# Binder edits against dynein regulation protein LC7

The target is dynein regulation protein LC7 from Nitrososphaerota, possibly a single domain of it, and the binder is a 94-residue minibinder.

Target sequence: MSEARNYQSICDQIHKLDPKIRFAGIINERGRLIEGGMKSGLTTFSSAKDDEMLFMELVLRVKMRQDFDTQLGKVKFAMALRDKVLEMSFPIDKHVLFVVSESDVDFGVIPKKIIQIIS

Starting binder: MSEREIIENGKELLEKLREMGEEIVNNPNREEAQKLLLEVVSRGLEATAALWDIVDKTKDPKIKEEADKLADEFFDLVEASLKGFLKVHFYKRR

Computed backbone of the complex, before any changes:
Amino acid sequence: MSEARNYQSICDQIHKLDPKIRFAGIINERGRLIEGGMKSGLTTFSSAKDDEMLFMELVLRVKMRQDFDTQLGKVKFAMALRDKVLEMSFPIDKHVLFVVSESDVDFGVIPKKIIQIIS
Amino acid sequence: MSEREIIENGKELLEKLREMGEEIVNNPNREEAQKLLLEVVSRGLEATAALWDIVDKTKDPKIKEEADKLADEFFDLVEASLKGFLKVHFYKRR
Repeated sequence: MSEARNYQSICDQIHKLDPKIRFAGIINERGRLIEGGMKSGLTTFSSAKDDEMLFMELVLRVKMRQDFDTQLGKVKFAMALRDKVLEMSFPIDKHVLFVVSESDVDFGVIPKKIIQIIS
Repeated sequence: MSEREIIENGKELLEKLREMGEEIVNNPNREEAQKLLLEVVSRGLEATAALWDIVDKTKDPKIKEEADKLADEFFDLVEASLKGFLKVHFYKRR
């Protein structure tokens, strides 16, 4: 019970961190979205097919980074700053918490707050 | 193409991609292995996505189970091929 996570609550808290956050969702080991998603009332920049490919690629990148956990310690997060968005990924249990914001969010602050929420 | 045809074609493709995955780790030529890797990743992820579409939409529980299992096998093969390529052709010191 104390180790069980409420993924819906986590995603809800992340959406409340900053109005520029567009997406907060839990992606399982196979690249499937199992909780959360787009901020209410928004549409994605990408198609549903492109999202599936994006999530599979994302999970594979996380798995590859974790190959060095013994040497470097566990990954806390990774991010990609794009022209339109900031993509952030956070290992959580066997899953990945994926968070997307507008590109001008404070990327020095927001990832640290998210880490505190999921700790 | 019917859901059954997609699944049966997927099984044949999986075996072909598994053979390519073996060549990736056995081929000493990095450039040739990289070309094979790109094909395994591209075709493997496309197959995974197509099978997840069947899993989400089908009304036949047997087809759902078969598509789900096959999608997992494609995804696992892509992961193994990526890691195998890196291990053989880059991570000599691991």

The site on the target is a helical surface bearing the nonpolar Met53, Met56, Leu60 and Met64. Around them lie the charged Lys49, Glu52, Glu57, Lys63 and Asp67, with Arg30 and Arg32 on a loop. The binder faces this site with its second and third helices.

Every gain, loss or lack of change described here is a computed estimate, as is every structure. Each mutant is made from the best design so far, called the reference, and is compared with it.

## The nonpolar patch and its charged rim

The first mutant pairs Leu45Gln with Phe75Arg and is expected to be a weaker binder. In the starting design, Leu45 on helix 2 rests on the target's Met53, Met56 and Leu60, while Phe75 on helix 3 lies against its Arg30, Met56 and Leu60. The mutant has no reliable pose, so its contacts are unknown, but polar side chains probably suit this oily patch poorly.

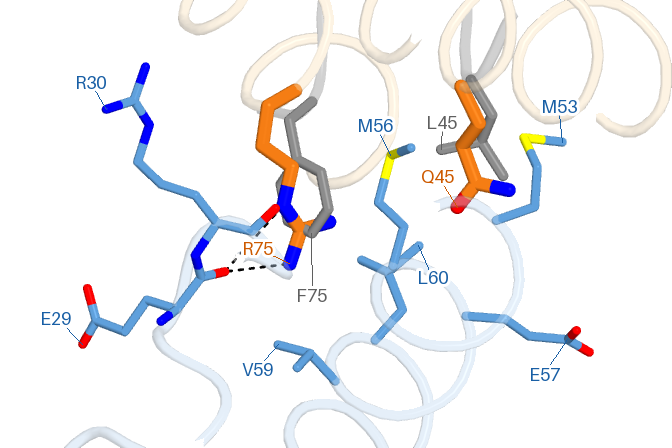
Leu45Gln and Phe75Arg near target Arg30, Met53, Met56 and Leu60, with old side chains in gray, new ones in orange and target residues in blue. Throughout, dashed lines are the polar contacts of just the one model drawn; only those that persist from model to model count as bonds in the text.

Trp52His, on helix 2, ranks higher. The tryptophan leans on the target's Arg32; histidine keeps that contact and also touches the target's Glu52, forming a hydrogen bond with it. A small polar ring seems well suited to a spot between opposite charges. This mutant becomes the reference.

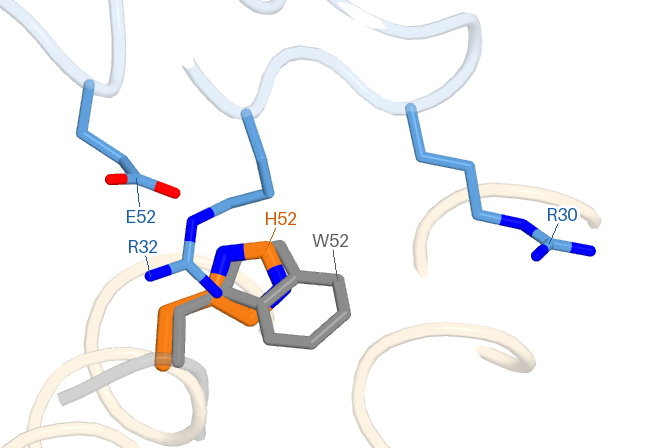
Trp52His with target Arg30, Arg32 and Glu52.

Leu45Met with Phe75Arg is predicted to weaken binding greatly. The contacts of Leu45 and Phe75 again give way to an uncertain pose, even though methionine keeps position 45 nonpolar. Suspicion falls on the shared Arg75, which would bring a positive charge close to the target's Arg30, but that edit is never tested alone.

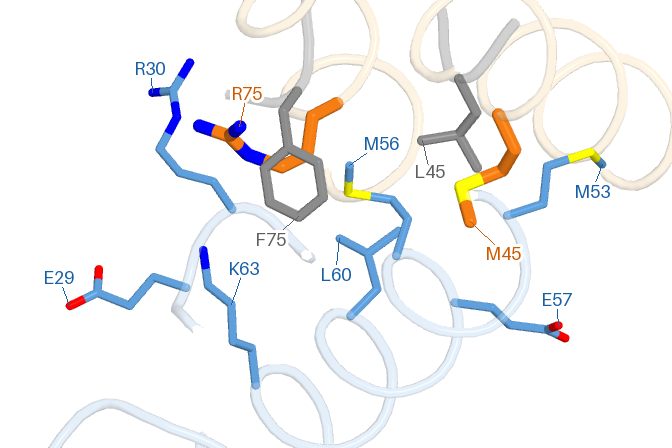
Leu45Met and Phe75Arg near target Arg30, Met53, Met56 and Leu60.

For Ala50Asp, the predicted effect is positive. Alanine at this helix 2 position has no lasting contact with the target, whereas aspartate forms a salt bridge with the target's Lys49. The binder's Ala49 also settles against that lysine. The added charge pair is the likely benefit, and Asp50 joins the reference.

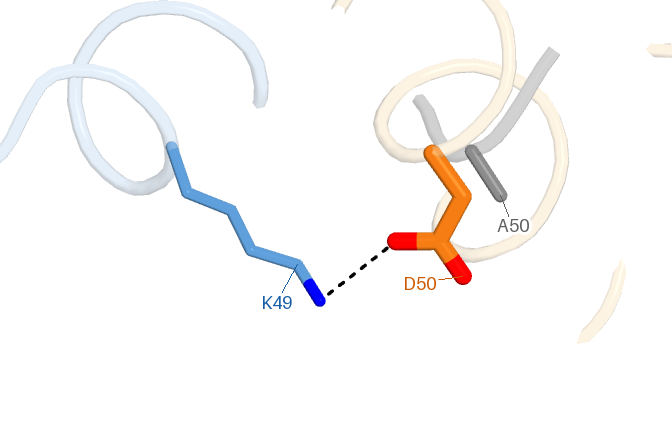
Ala50Asp beside target Lys49.

Lys83Gln, on helix 3, ranks about level with the reference. The lysine's salt bridge to the target's Asp67 is lost, and glutamine only grazes target Lys63, Met64 and Asp67. Elsewhere, the binder's Phe75 reaches target Val59 and its Tyr91 hydrogen-bonds to Asp67, which may make up the difference. The reference keeps lysine.

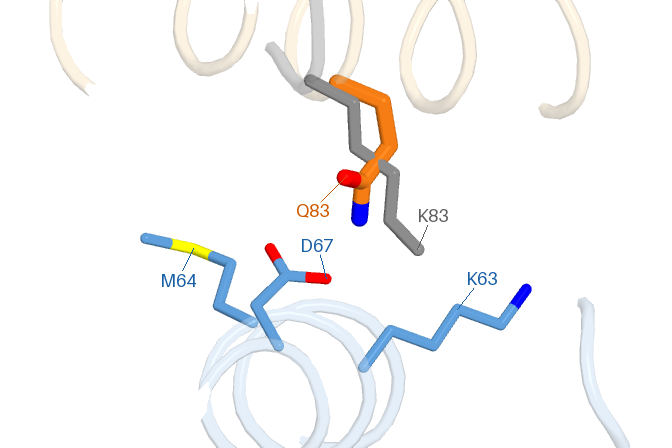
Lys83Gln near target Lys63, Met64 and Asp67.

The mutant with Leu45Phe and Phe75Met ranks lower. Both new side chains still touch the target's Met56, with Phe45 also meeting its Met53 and Glu57, and Met75 its Arg30. Neither reaches target Leu60, which both original residues cover. Leaving that leucine less covered may be the cost, though the two edits cannot be separated here.

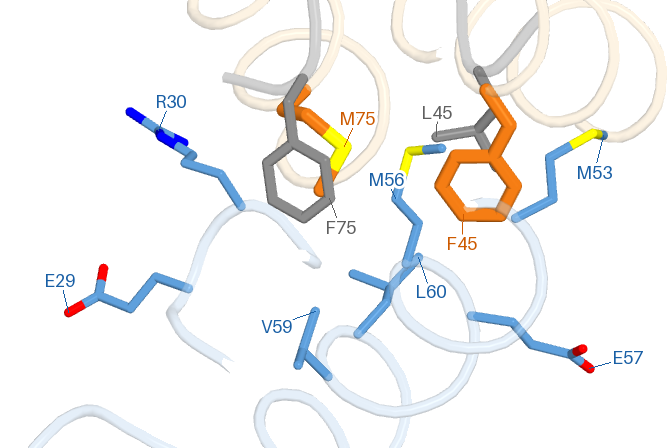
Leu45Phe and Phe75Met with target Arg30, Met53, Met56, Glu57 and Leu60.

## Around the arginine loop

Asp72Trp with Asp76Trp has a strongly negative predicted effect. In the reference, both helix 3 aspartates form salt bridges with the target's Arg30. With tryptophans in their place, no dependable pose emerges. Removing the arginine's acidic partners, adding so much bulk, or both could be responsible.

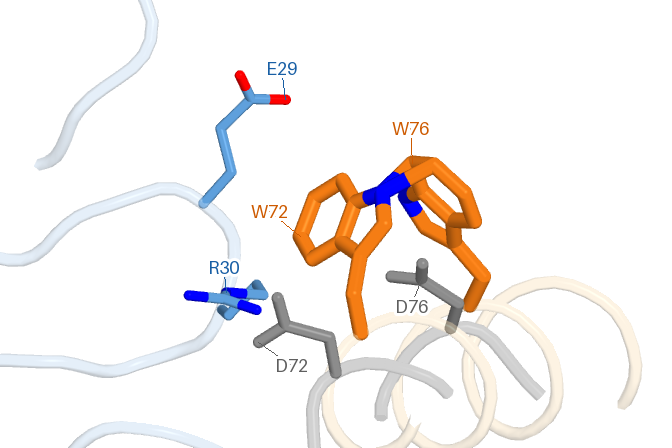
Asp72Trp and Asp76Trp near target Glu29 and Arg30.

His52Phe is expected to be a weaker binder. Phenylalanine still lies against the target's Arg32, but gives up both the contact and the hydrogen bond with target Glu52. It resembles the original tryptophan in this, suggesting that a ring alone is not enough here.

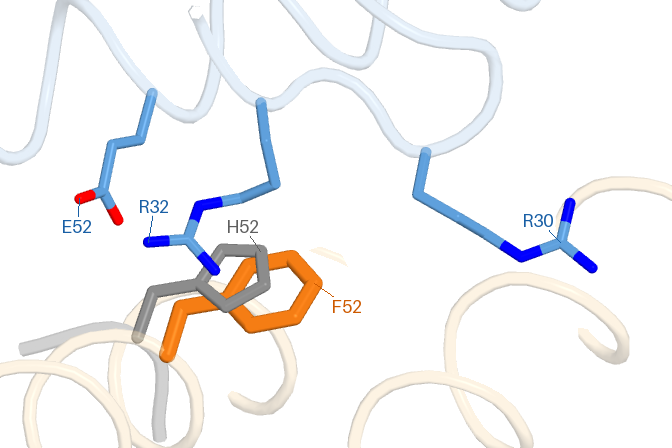
His52Phe with target Arg30, Arg32 and Glu52.

His52Gln also ranks lower than the reference. Glutamine retains the hydrogen bond to target Glu52 and the contact with Arg32, and adds a hydrogen bond to target Arg30. That arginine changes partners, engaging the binder's Thr48 and Asp68 while losing its salt bridge to Asp76. The contacts do not clearly explain the drop. Histidine may do best of the residues tried because it offers both a compact ring and a hydrogen bond.

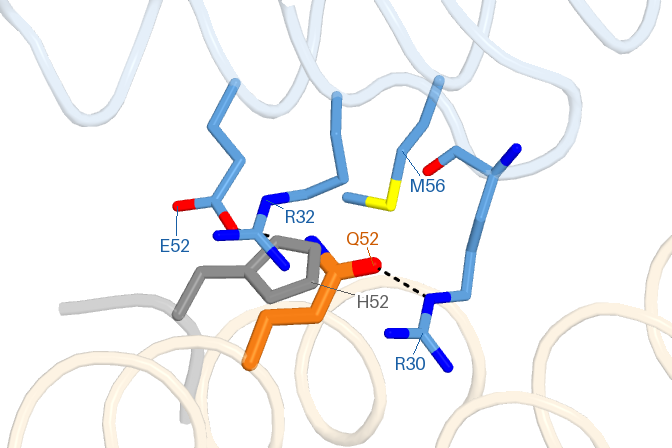
His52Gln among target Arg30, Arg32, Glu52 and Met56.

Combining Glu46Met on helix 2 with Asp76Ala on helix 3 is predicted to weaken binding. Glu46 pairs with the target's Lys49, and Asp76 with its Arg30. In the mutant, Met46 merely brushes target Met53 and Ala76 makes no persistent contact. Charge pairs are lost with little in return, although each edit's share is unknown.

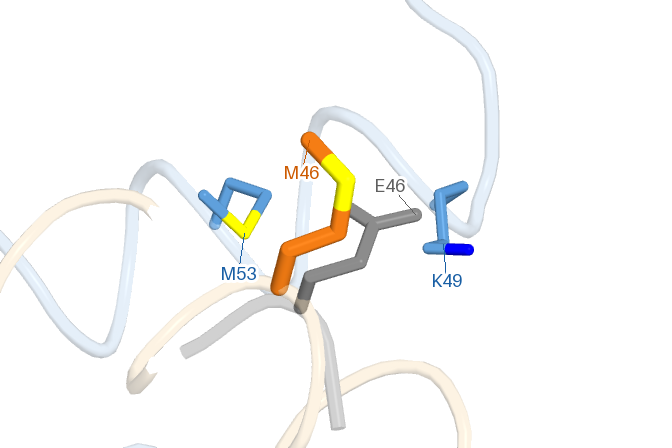
Glu46Met near target Lys49 and Met53.

## Helix 3 and the binder's tail

The predicted effect of Phe75Leu with Leu82Met is negative. Leu75 stays against the target's Arg30 and Met56 but falls short of Leu60, and the binder's Leu45 loses target Met53. There are gains too: Met82 adds target Met64 to the Leu60 contact that leucine makes, the binder's Lys83 also touches Met64, and its Glu46 lies closer against target Lys49. These apparently do not offset thinner coverage in the middle of the patch.

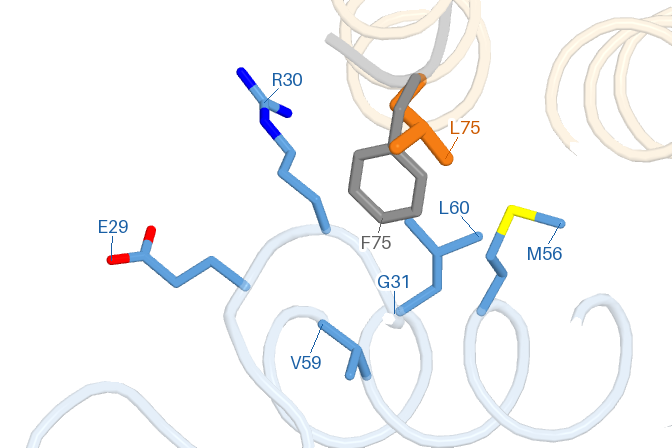
Phe75Leu with target Arg30, Met56, Val59 and Leu60.

Arg94His leaves the ranking essentially unchanged. This is the last residue of the binder's tail, and neither side chain keeps any contact with the target, which fits a neutral result. The edit is not kept.

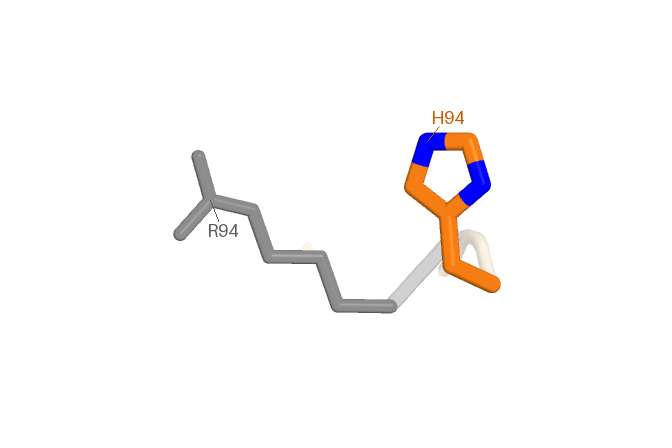
Arg94His, with the old binder laid onto the new pose and no target residue close enough to draw.

## Along the target's helical face

Val41Lys with Glu46Ser, both on helix 2, is expected to be a much stronger binder. Val41 has no regular partner, but lysine reaches the target's Glu57 and forms a salt bridge. Ser46 replaces the glutamate's salt bridge to target Lys49 with a hydrogen bond and fits against target Met53. The binder's Leu45 now touches Glu57 as well, and its Asp56 no longer sits close to the like-charged target Glu52. A better overall match of charges plausibly contributes, and both edits enter the reference.

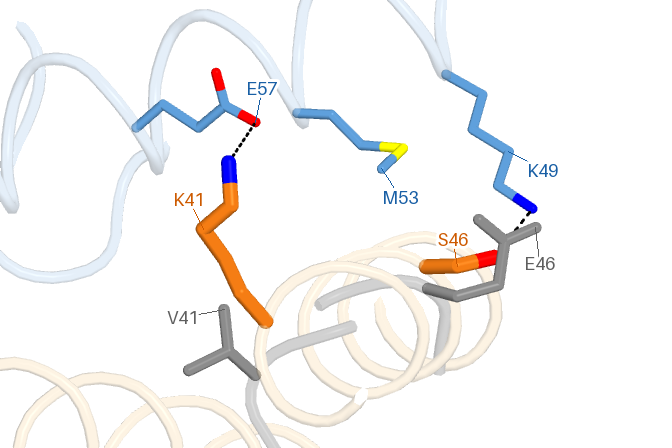
Val41Lys and Glu46Ser with target Lys49, Met53 and Glu57.

Ala49Tyr with Lys83Arg is predicted to strengthen binding. On helix 2, alanine touches only the target's Lys49, while tyrosine spreads across its Ala48, Lys49 and Glu52. On helix 3, arginine preserves the salt bridge to target Asp67 and adds contact with Met64. The binder's Leu45 slips away from target Glu57, and its His52 keeps only the hydrogen bond to target Glu52. Either larger side chain could help by covering more surface, and the pair is carried forward.

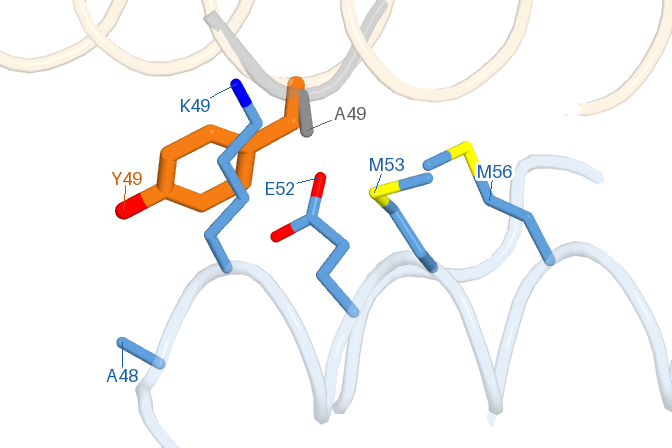
Ala49Tyr with target Ala48, Lys49 and Glu52.

Ser42Gln with Leu45Phe has a neutral predicted effect. Position 42 on helix 2 only skims the target's Met53, whether as serine or glutamine. Leu45 in this reference touches target Met53 and Met56, and phenylalanine extends that to Glu57 and Leu60. The wider reach brings no evident gain, so the reference stands.

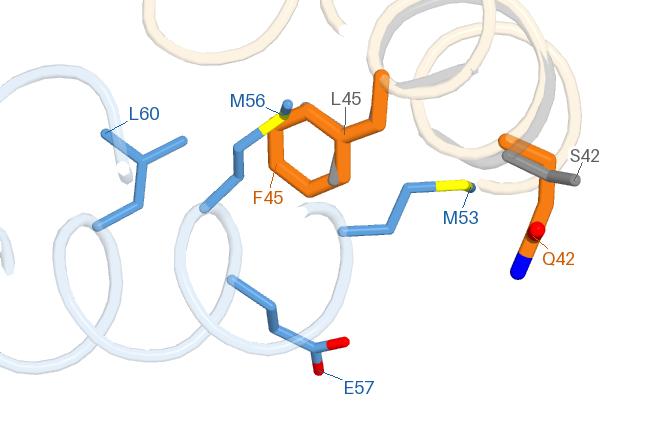
Ser42Gln and Leu45Phe near target Met53, Met56, Glu57 and Leu60.

Leu45Phe alone ranks about the same as the reference and is not adopted. The ring makes the same added contacts with target Glu57 and Leu60, so position 45 appears to accept either nonpolar residue. This hints that Phe75Met drove the earlier decline when paired with Leu45Phe, although the reference was different then.

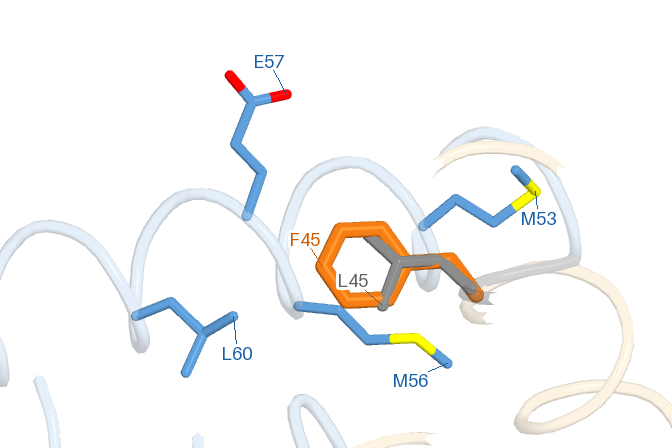
Leu45Phe against target Met53, Met56, Glu57 and Leu60.

## Positions across helices 2 and 3

Glu65Ala, on helix 3, is predicted to leave binding much as it is. Neither glutamate nor alanine engages the target, so the lost charge seems to matter little. The reference retains Glu65.

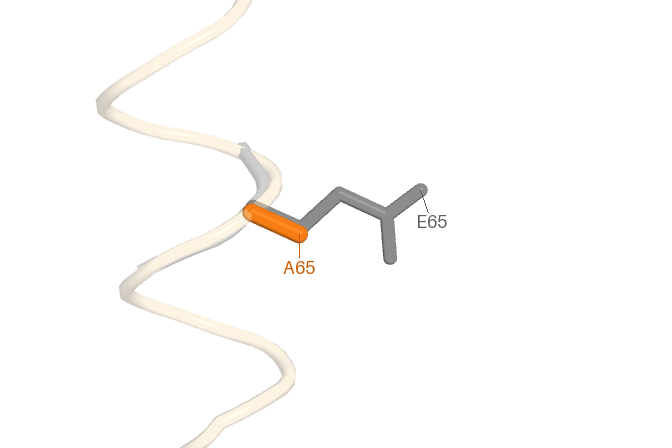
Glu65Ala, with no target residue near enough to be drawn.

Phe75His with Arg83Leu ranks far lower. Phe75 spans the target's Glu29, Arg30, Met56 and Leu60, whereas histidine contacts only Arg30, to which it hydrogen-bonds. Leu83 keeps the contact with target Met64 but cannot form a salt bridge with Asp67. Since losing that bridge was tolerated in Lys83Gln, the uncovered nonpolar patch is the likelier cause, though this mutant does not isolate it.

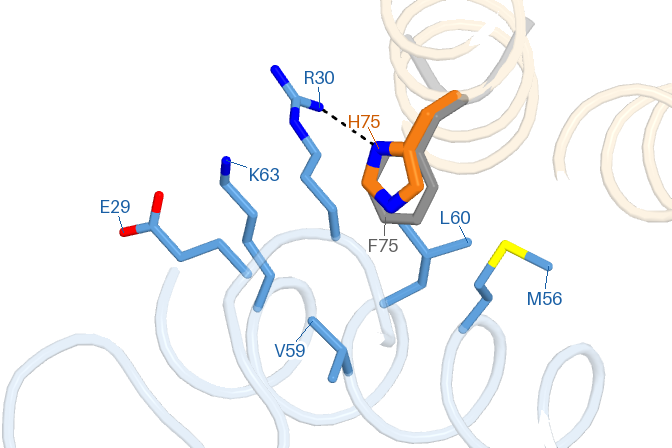
Phe75His near target Glu29, Arg30, Met56 and Leu60.

Lys41Met is expected to be a far weaker binder. The salt bridge to the target's Glu57 disappears, and methionine makes only glancing contact with target Leu60. The binder's Ser46 also loses target Lys49 and Met53, and its Tyr49 loses target Ala48, while His52 regains some contact with target Glu52. Methionine is close to lysine in size, so this single edit points to the positive charge, which may hold this stretch of helix 2 in place.

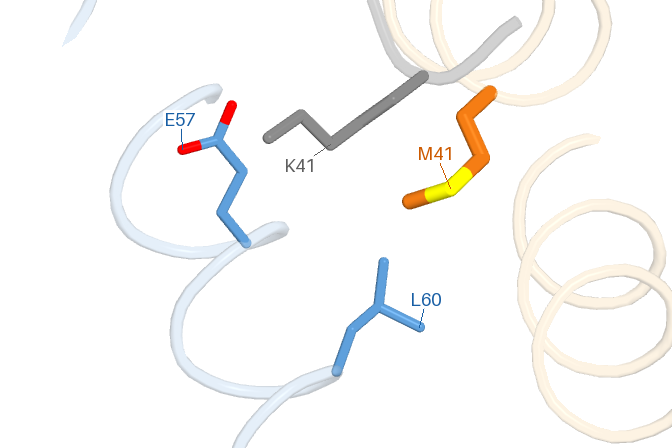
Lys41Met with target Glu57 and Leu60.

## What this target wants from a binder

The best design overall carries Val41Lys, Glu46Ser, Ala49Tyr, Ala50Asp, Trp52His and Lys83Arg. It ranks far higher than the starting binder, and its interface is predicted with confidence.

Final binder: MSEREIIENGKELLEKLREMGEEIVNNPNREEAQKLLLEVKSRGLSATYDLHDIVDKTKDPKIKEEADKLADEFFDLVEASLRGFLKVHFYKRR

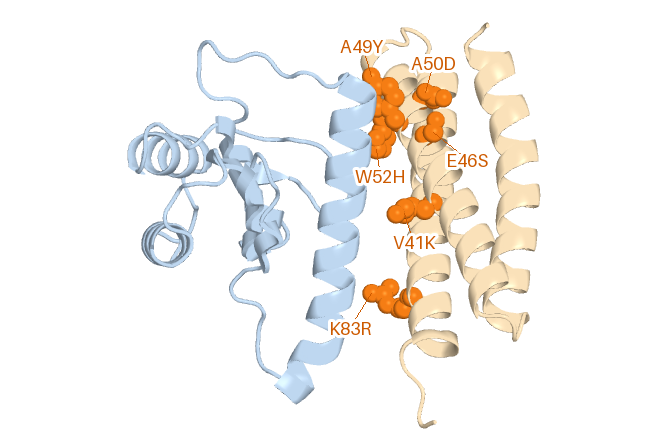
The whole final complex, with the target in pale blue, the binder in pale orange and side chains that differ from the start as orange spheres.

The predictions favor a nonpolar center. The binder's Phe75 covers target Met56 and Leu60, and either leucine or phenylalanine at position 45 covers target Met53 and Met56. Further along helix 3, Leu82 and Leu86 rest on target Met64.

Around that center, they favor side chains matched to the target's charges. Edits made singly support lysine at binder position 41 for target Glu57, aspartate at 50 for target Lys49, and histidine at 52 for target Arg32 and Glu52. Ser46, Tyr49 and Arg83 fit well but arrive in pairs of edits, so their own contributions are uncertain. Salt bridges also run from the binder's Asp72 and Asp76 to target Arg30, from its Asp56 to target Arg32, and from its Glu79 to target Lys63. Edits at binder positions 65 and 94, away from the target, make little predicted difference.

The predictions argue against removing the positive charge at position 41 or exchanging His52 for tryptophan, phenylalanine or glutamine. They also counsel keeping Phe75 and the aspartates facing target Arg30: every mutant that replaces any of these ranks lower, though always with a second edit present.